Fitting a minibinder to a Flavobacterium TonB-dependent receptor

The surface this minibinder covers on its target, a TonB-dependent receptor from Flavobacterium, is made mostly of loops, with part of a helix and a little strand. Aromatic and aliphatic side chains lie there among polar and charged ones. The binder, 89 residues long, meets it with its second, third and fourth helices. All structures and binding outcomes here are computed predictions, and none comes from an experiment.

Target sequence: MKKIISLFFCHLAILSFGQEAATKSKVIRGFVFDNSYYASIPLPAVEIPIEIIGMERKTKTDNDGKFEIEAKEGDVLIIHDAFIKTQKILITDKNCYEINLGTVIESYPIYFQSKKVARQNSRYYRKLVKKVMKKIESGFYNCLD

Starting binder: GFEEALEEFLEFLKNEFGFSDDEIEEVREMLKENKASKDDLSEEGFQELAGQYFVVIVYEIKIKARKNNVSKEKFNKAVDLLDQVIPSA

In silico complex, binder last:
């Protein structure tokens, strides 16, 4: 009795997933961050190509690292960049995705930060970080719910 | 020297990454400020500031590379040229 019910539920679950994946299209959004640098915060990855495998549907991240694309559960996003390994993301029931890129850059110097020298920050660096932090603090990057 | 390395780097950015004249002058200003700061900072302070300039400049290079479909090989060369301009401690 117990084993037969378990097999029956497993069979129903397989059919249910296939049915929903085949019939529902939705607009998903995401945020892509480039954390390949020794920065104090993640930086938005700008101009990143986003595609769905097997389809002509493409987009790019904007100046905030944000993208929107029509997709359905079971689709696979491909994130393509000259400076990272290609990443694949499975679309699930979530509508918002936070994606953190690694790096394949192998020939740049290792820099470190000391708490003692925080007051000697470049004005250019502070301007970049402040702009990103303002958006983080406002909840712009929040994949709520 | 510094000036020769700086001009080689900036010319490479302009020709291969499509930096505008205004963007090139901004990068030039950053790298000259970094070099000038070495006499006024501790070794640790200079390394921190150099790292901050490196982050800002490479971040912009990546954006340009994506917009203009610049190869990984050319990107790596740009980083190598930048490393020759930013003095290590």
């Amino acid at each position: 009795m117990k084993k037969i019910i378990s097999l029956f539920f497993c069979h129903l679950a397989i059919l249910s997933f296939g049915q929903e994946a085949a019939t529902k299209s939705k607009v998903i959004r995401g945020f892509v961050f480039d954390n390949s640098y020794y920065a104090s915060i993640p930086l938005p990855a700008v101009e990143i190509p986003i595609e769905i495998i097997g389809m002509e549907r493409k987009t790019k991240t904007d100046n905030d690292g944000k993208f929107e694309i029509e997709a359905k559960e079971g689709d696979v996003l491909i994130i393509h960049d000259a400076f990272i390994k290609t990443q694949k993301i499975l679309i699930t029931d979530k509508n918002c995705y936070e994606i953190n890129l690694g790096t394949v850059i192998e020939s740049y110097p290792i820099y470190f930060q000391s708490k003692k020298v925080a007051r000697q920050n470049s004005r250019y660096y502070r301007k970049l970080v402040k702009k990103v932090m303002k958006k983080i603090e406002s909840g712009f990057y929040n994949c709520l719910d | 020297g510094f000036e020769e390395a700086l001009e080689e780097f900036l010319e490479f950015l302009k020709n291969e990454f499509g930096f505008s004249d205004d963007e090139i002058e901004e990068v030039r200003e950053m790298l000259k400020e970094n070099k000038a700061s070495k006499d006024d900072l501790s070794e640790e302070g200079f390394q921190e500031l150099a790292g901050q300039y490196f982050v800002v400049i490479v971040y912009e290079i990546k954006i340009k590379a994506r917009k203009n479909n610049v190869s990984k090989e050319k990107f790596n060369k740009a980083v190598d040229l930048l490393d020759q301009v930013i003095p290590s401690a």

Each mutant is built from and compared with the baseline, meaning the best design so far. Substitutions are always in the binder.

Q: The binder's Glu48, in helix 3, rests against the target's Gln113 and Val117 and hydrogen-bonds to the backbone of Ser114. What does reversing its charge with E48R do?

A: It is predicted to diminish binding, so the starting design remains the baseline. The arginine lies against the target's Phe112 and Val117 and hydrogen-bonds to the backbone of Val117 and Gln120. These new contacts apparently fail to make up for the old ones.

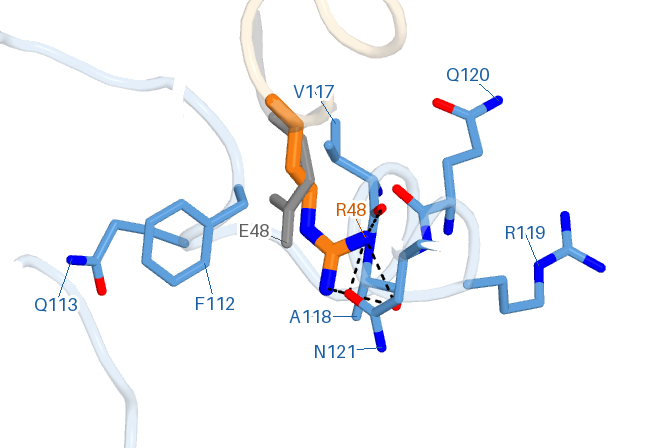
E48R near the target's Phe112, Gln113 and Val117, with the old side chain gray, the new one orange and target residues blue. Dashes in these pictures mark polar contacts in a single prediction; the discussion ignores those that don't recur across predictions.

Q: In binder helix 2, Glu29 forms a salt bridge with the target's Arg123 and a hydrogen bond with Tyr124. Lys72, in binder helix 4, grazes the target's Ala82. How does E29D+K72N fare?

A: The pair is predicted to diminish binding and is dropped. The aspartate only brushes the target's Tyr124, while the asparagine skims Ala82 and Phe83. Aspartate keeps the charge but may be too short to reach glutamate's partners, although neither substitution is tested alone.

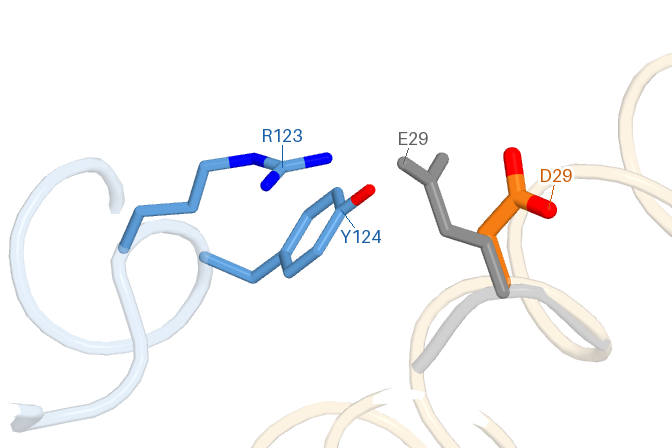
E29D beside the target's Arg123 and Tyr124.

Q: Ile86, in a loop near the binder's end, leans on the target's Tyr111. What follows from I86M, which brings an unbranched side chain?

A: Predicted binding hardly moves, and isoleucine stays. The methionine finds no lasting partner on the target, which suggests that this contact contributes little.

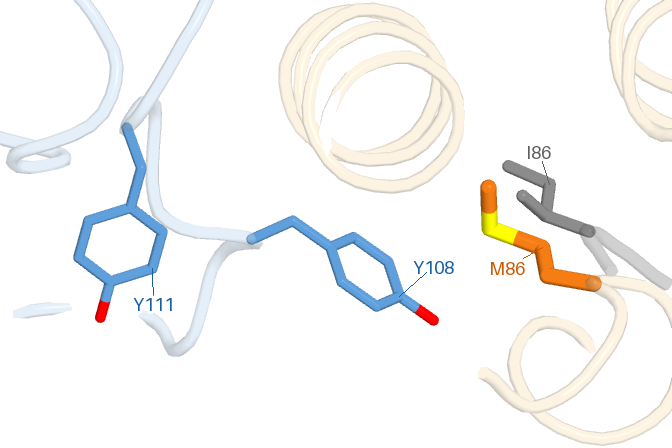
I86M with the target's Tyr108 and Tyr111.

Q: Tyr59, in binder helix 3, sits against the target's Leu43 and Leu128 and hydrogen-bonds to the backbone of Pro44. What happens with Y59K?

A: This mutant is predicted to diminish binding sharply and is discarded. It cannot be placed reliably on the target, so its contacts are unknown. A flexible, charged lysine is probably a poor replacement for a broad ring next to leucines.

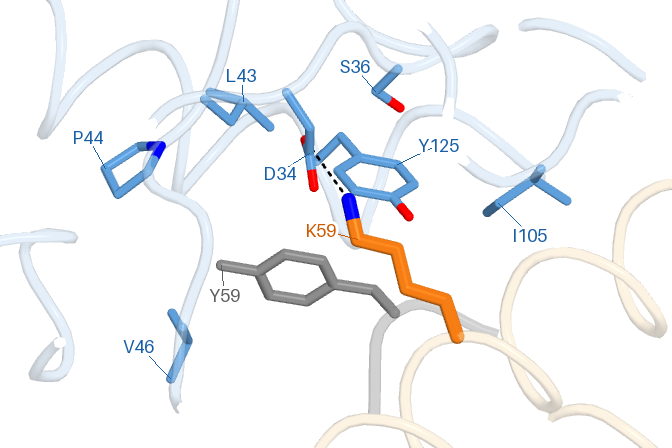
Y59K among the target's Leu43, Pro44, Val46 and Tyr125.

Q: The binder's Phe54, also in helix 3, lies against the target's Tyr108, Pro109 and Tyr111. What comes of trading its ring for a polar amide with F54Q?

A: The trade is predicted to boost binding, and the mutant becomes the baseline. Yet the glutamine holds no consistent target contact in this model. The binder's Tyr59 also loses its hydrogen bond to the target's Pro44, and the binder's Phe75 leaves the target's Ile105. The contacts do not explain the gain.

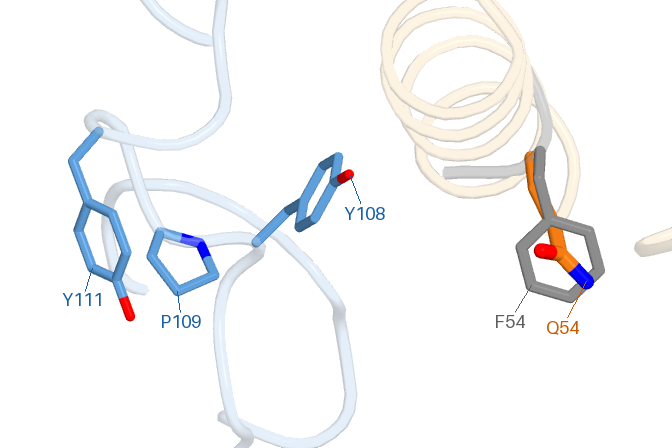
F54Q facing the target's Tyr108, Pro109 and Tyr111.

Q: Leu41, in a binder loop, touches the target's Lys116 and Gln120, and Lys67, in binder helix 3, touches the target's Glu47. What is the effect of L41E+K67N?

A: Together they are predicted to diminish binding greatly, and neither is kept. No dependable bound arrangement emerges. Losing leucine's nonpolar surface could be costly, as could removing a positive charge beside a glutamate, but the two cannot be separated here.

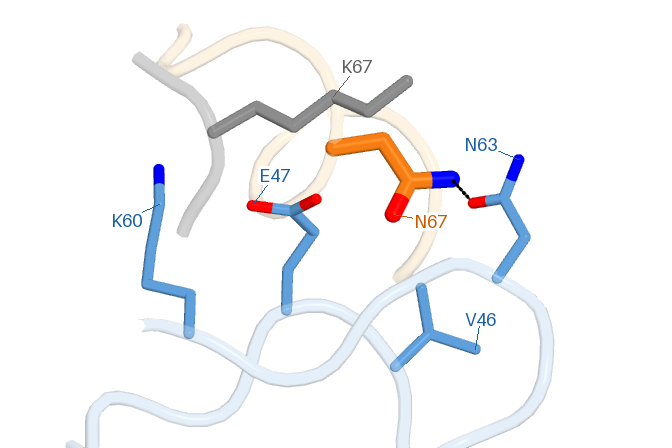
K67N near the target's Val46, Glu47 and Lys60.

Q: In the baseline, Tyr53 of binder helix 3 rests on the target's Ser122. How does the smaller ring of Y53H compare?

A: Histidine is predicted to boost binding and joins Gln54 in the baseline. It stays against the target's Ser122 and adds a hydrogen bond to it, so a ring nitrogen plausibly suits this small polar partner. Next door, the binder's Gln52 gives up its earlier contacts with the target's Asn121, bonding to that residue's backbone instead and settling against Gln120.

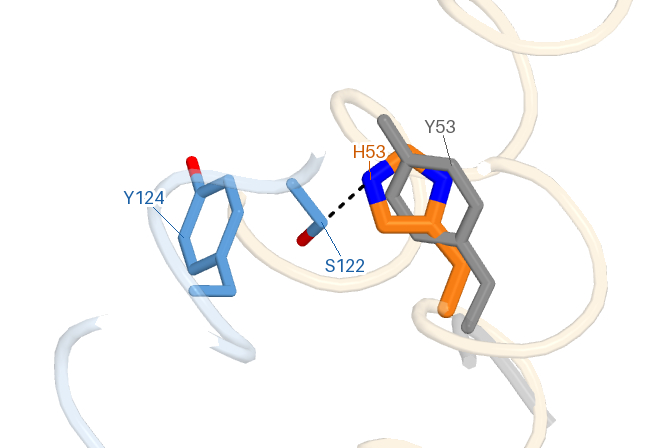
Y53H beside the target's Ser122 and Tyr124.

Q: The binder's Glu48 now lies against the target's Phe112. What does E48R do in this setting?

A: This time it is predicted to leave binding about the same, and glutamate is retained. The arginine makes only glancing contact with the target's Gln113 and Asn121. Glutamate has already lost its original backbone hydrogen bond, so there may be less to give up.

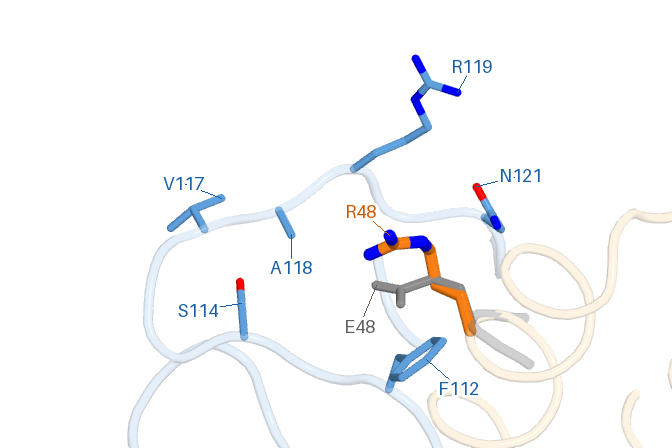
E48R with the target's Phe112, Arg119 and Asn121.

Q: The binder's Gln54 now touches the target's Pro109, while Ser71, in a binder loop, has no regular target partner. Where does Q54F+S71D lead?

A: No real change in binding is predicted, and the baseline stands. The restored phenylalanine does not recover its starting contacts, and the aspartate just grazes the target's Ala82. Glutamine's earlier advantage may depend on its surroundings, or S71D may mask its loss.

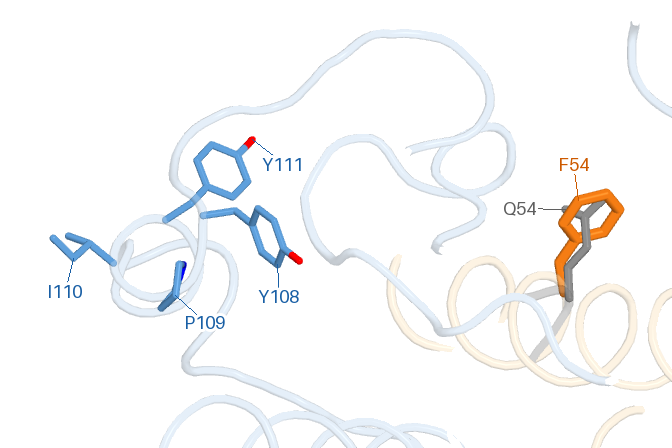
Q54F alongside the target's Tyr108, Pro109, Ile110 and Tyr111.

Q: Lys62, in binder helix 3, makes a salt bridge with the target's Asp34, hydrogen-bonds to Ser36 and lies against Tyr37 and Phe83. What does K62P bring?

A: Proline is predicted to diminish binding severely and is rejected, with no trustworthy model of the complex. It lacks both lysine's reach and the backbone NH that a helix uses for hydrogen bonding, so it likely distorts helix 3 as well as removing contacts.

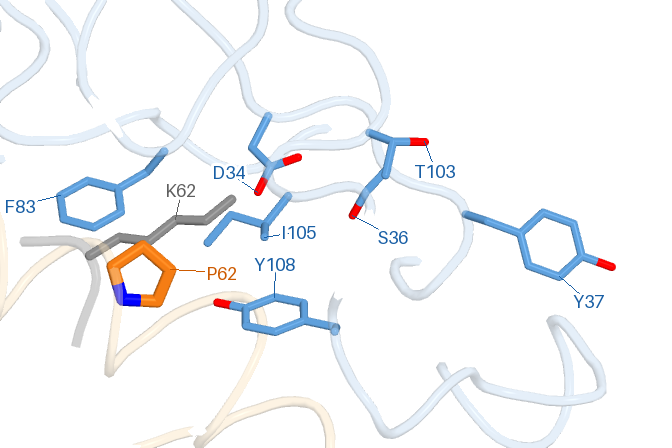
K62P among the target's Asp34, Ser36, Tyr37 and Phe83.

Q: Val58, a turn earlier in the same binder helix, nestles against the target's Tyr37 and Tyr108. What does the extra carbon of V58I do?

A: Binding is predicted to hold level, so valine remains. The isoleucine keeps the target's Tyr37 but not Tyr108. Either branched, nonpolar side chain seems acceptable here.

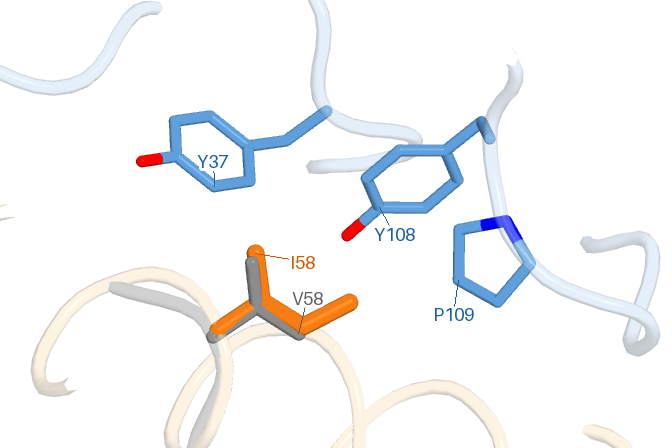
V58I near the target's Tyr37, Tyr108 and Pro109.

Q: Gln47, in binder helix 3, brushes the target's Phe112, and the binder's Lys62 still engages the target's Asp34, Ser36, Tyr37 and Phe83. How does Q47W+K62M turn out?

A: The combination is predicted to boost binding, and both substitutions enter the baseline. The tryptophan rests on the target's Tyr111. The methionine gives up lysine's polar bonds but lies against the target's Tyr37, Phe83 and now Ile105. Better nonpolar packing may outweigh the lost bonds, though neither substitution can be credited alone.

Other binder residues adjust too. Tyr59 regains its bond to the target's Pro44, Phe75 returns to the target's Ile105, and Lys72 meets the target's Phe83. Meanwhile Arg66 loses its salt bridge to the target's Asp34 and its bond to the backbone of Val46.

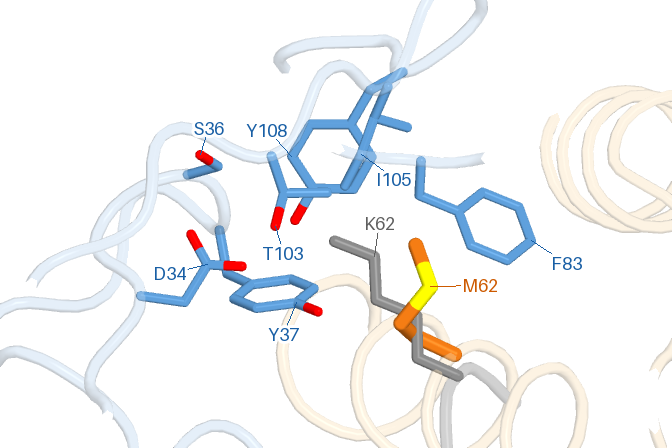
K62M with the target's Asp34, Tyr37, Phe83 and Ile105.

Q: Leu49, in binder helix 3, contacts the target's Asn121 and Ser122. What happens when L49V shortens it?

A: The predicted effect on binding is negligible, and leucine stays. The valine keeps only the target's Asn121, to which the binder's Gly45 loses a backbone hydrogen bond. A new hydrogen bond from the binder's Asn76 to the target's Glu106 may offset these losses.

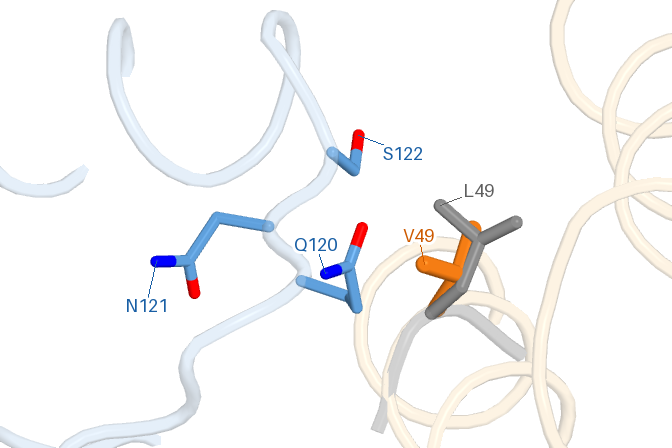
L49V beside the target's Gln120, Asn121 and Ser122.

Q: By now the binder's Gln54 lies against the target's Tyr108, Pro109 and Tyr111 and hydrogen-bonds to the backbone of Pro109. What does Q54M change?

A: It is predicted neither to boost nor to diminish binding appreciably, so glutamine is kept. The methionine touches the target's Tyr108, Pro109 and Phe112 without the hydrogen bond. The position appears to accept both polar and nonpolar side chains.

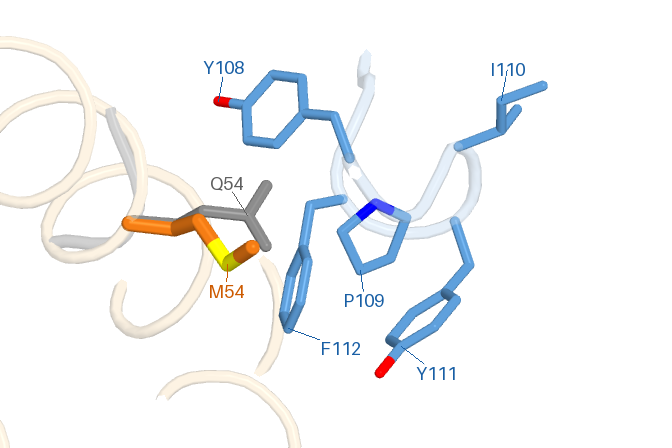
Q54M facing the target's Tyr108, Pro109, Tyr111 and Phe112.

Q: The binder's Leu49 still sits on the target's Asn121 and Ser122, and the binder's Lys67 on the target's Glu47. What is the result of L49Y+K67Y?

A: This mutant is predicted to diminish binding by a wide margin and is set aside. Its position on the target is too uncertain to read contacts from. Tyrosine may be too bulky where leucine and valine fit, or the lysine may matter. Both mutants lacking the binder's Lys67 fare badly, but each carries another substitution.

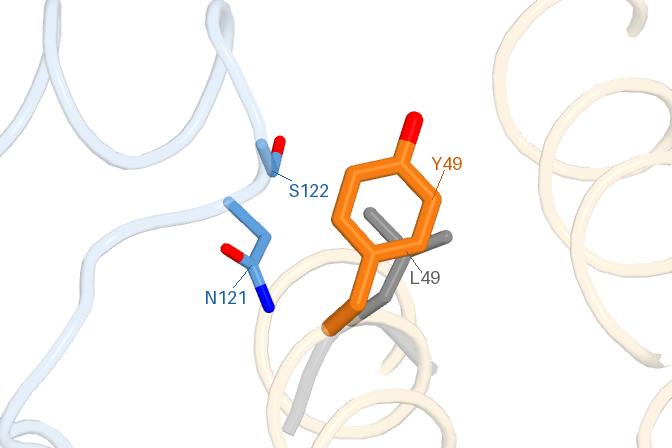
L49Y, overlaid on the baseline's structure, near the target's Asn121 and Ser122.

Q: Gly45, early in binder helix 3, hydrogen-bonds through its backbone to the target's Asn121. What comes of giving it a side chain with G45L?

A: Predicted binding is much as before, and glycine remains. The leucine leans on the target's Arg119 while the backbone bond disappears, perhaps an even exchange.

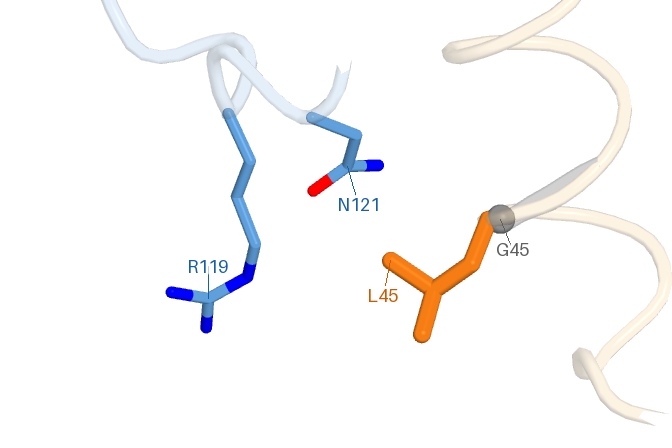
G45L with the target's Arg119 and Asn121.

The best design overall carries Q47W+Y53H+F54Q+K62M, a set that is predicted to boost binding greatly over the start.

Final binder: GFEEALEEFLEFLKNEFGFSDDEIEEVREMLKENKASKDDLSEEGFWELAGQHQVVIVYEIMIKARKNNVSKEKFNKAVDLLDQVIPSA

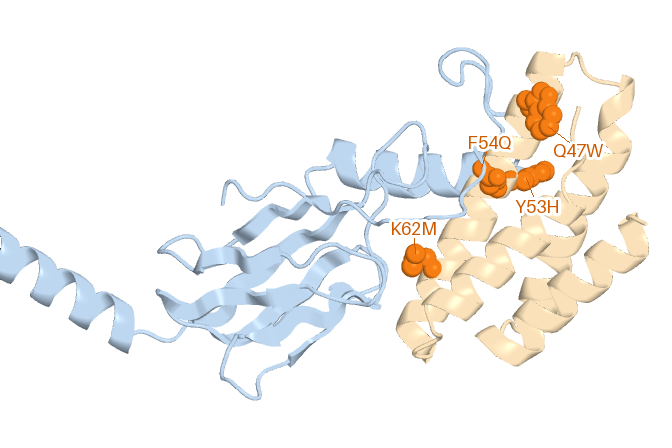
The whole final complex, with the target pale blue, the binder pale orange and the side chains that differ from the start as orange spheres.

The predictions favor a binder whose helix 3 carries the interface and brings nonpolar side chains to the target's rings and aliphatic groups. That means tyrosine at 59 for the target's Leu43, Pro44 and Leu128, and valine or isoleucine at 58 for its Tyr37. Methionine at 62, against the target's Tyr37, Phe83 and Ile105, is favored jointly with tryptophan at 47, against its Tyr111.

Around the target's Ser122, the models favor hydrogen-bonding side chains, with histidine at binder position 53 beside the unchanged Gln52. Glutamine is a reasonable choice at 54, though its advantage is unexplained. On less direct evidence, glutamate at 29 is worth keeping for the target's Arg123 and Tyr124, and lysine at 67 for its Glu47.

The binder is predicted to tolerate leucine at 45, valine at 49 and methionine at 86, while arginine at 48 is neutral at best. The predictions argue most strongly against lysine at 59, proline at 62 within the helix, and the pairs L41E+K67N and L49Y+K67Y.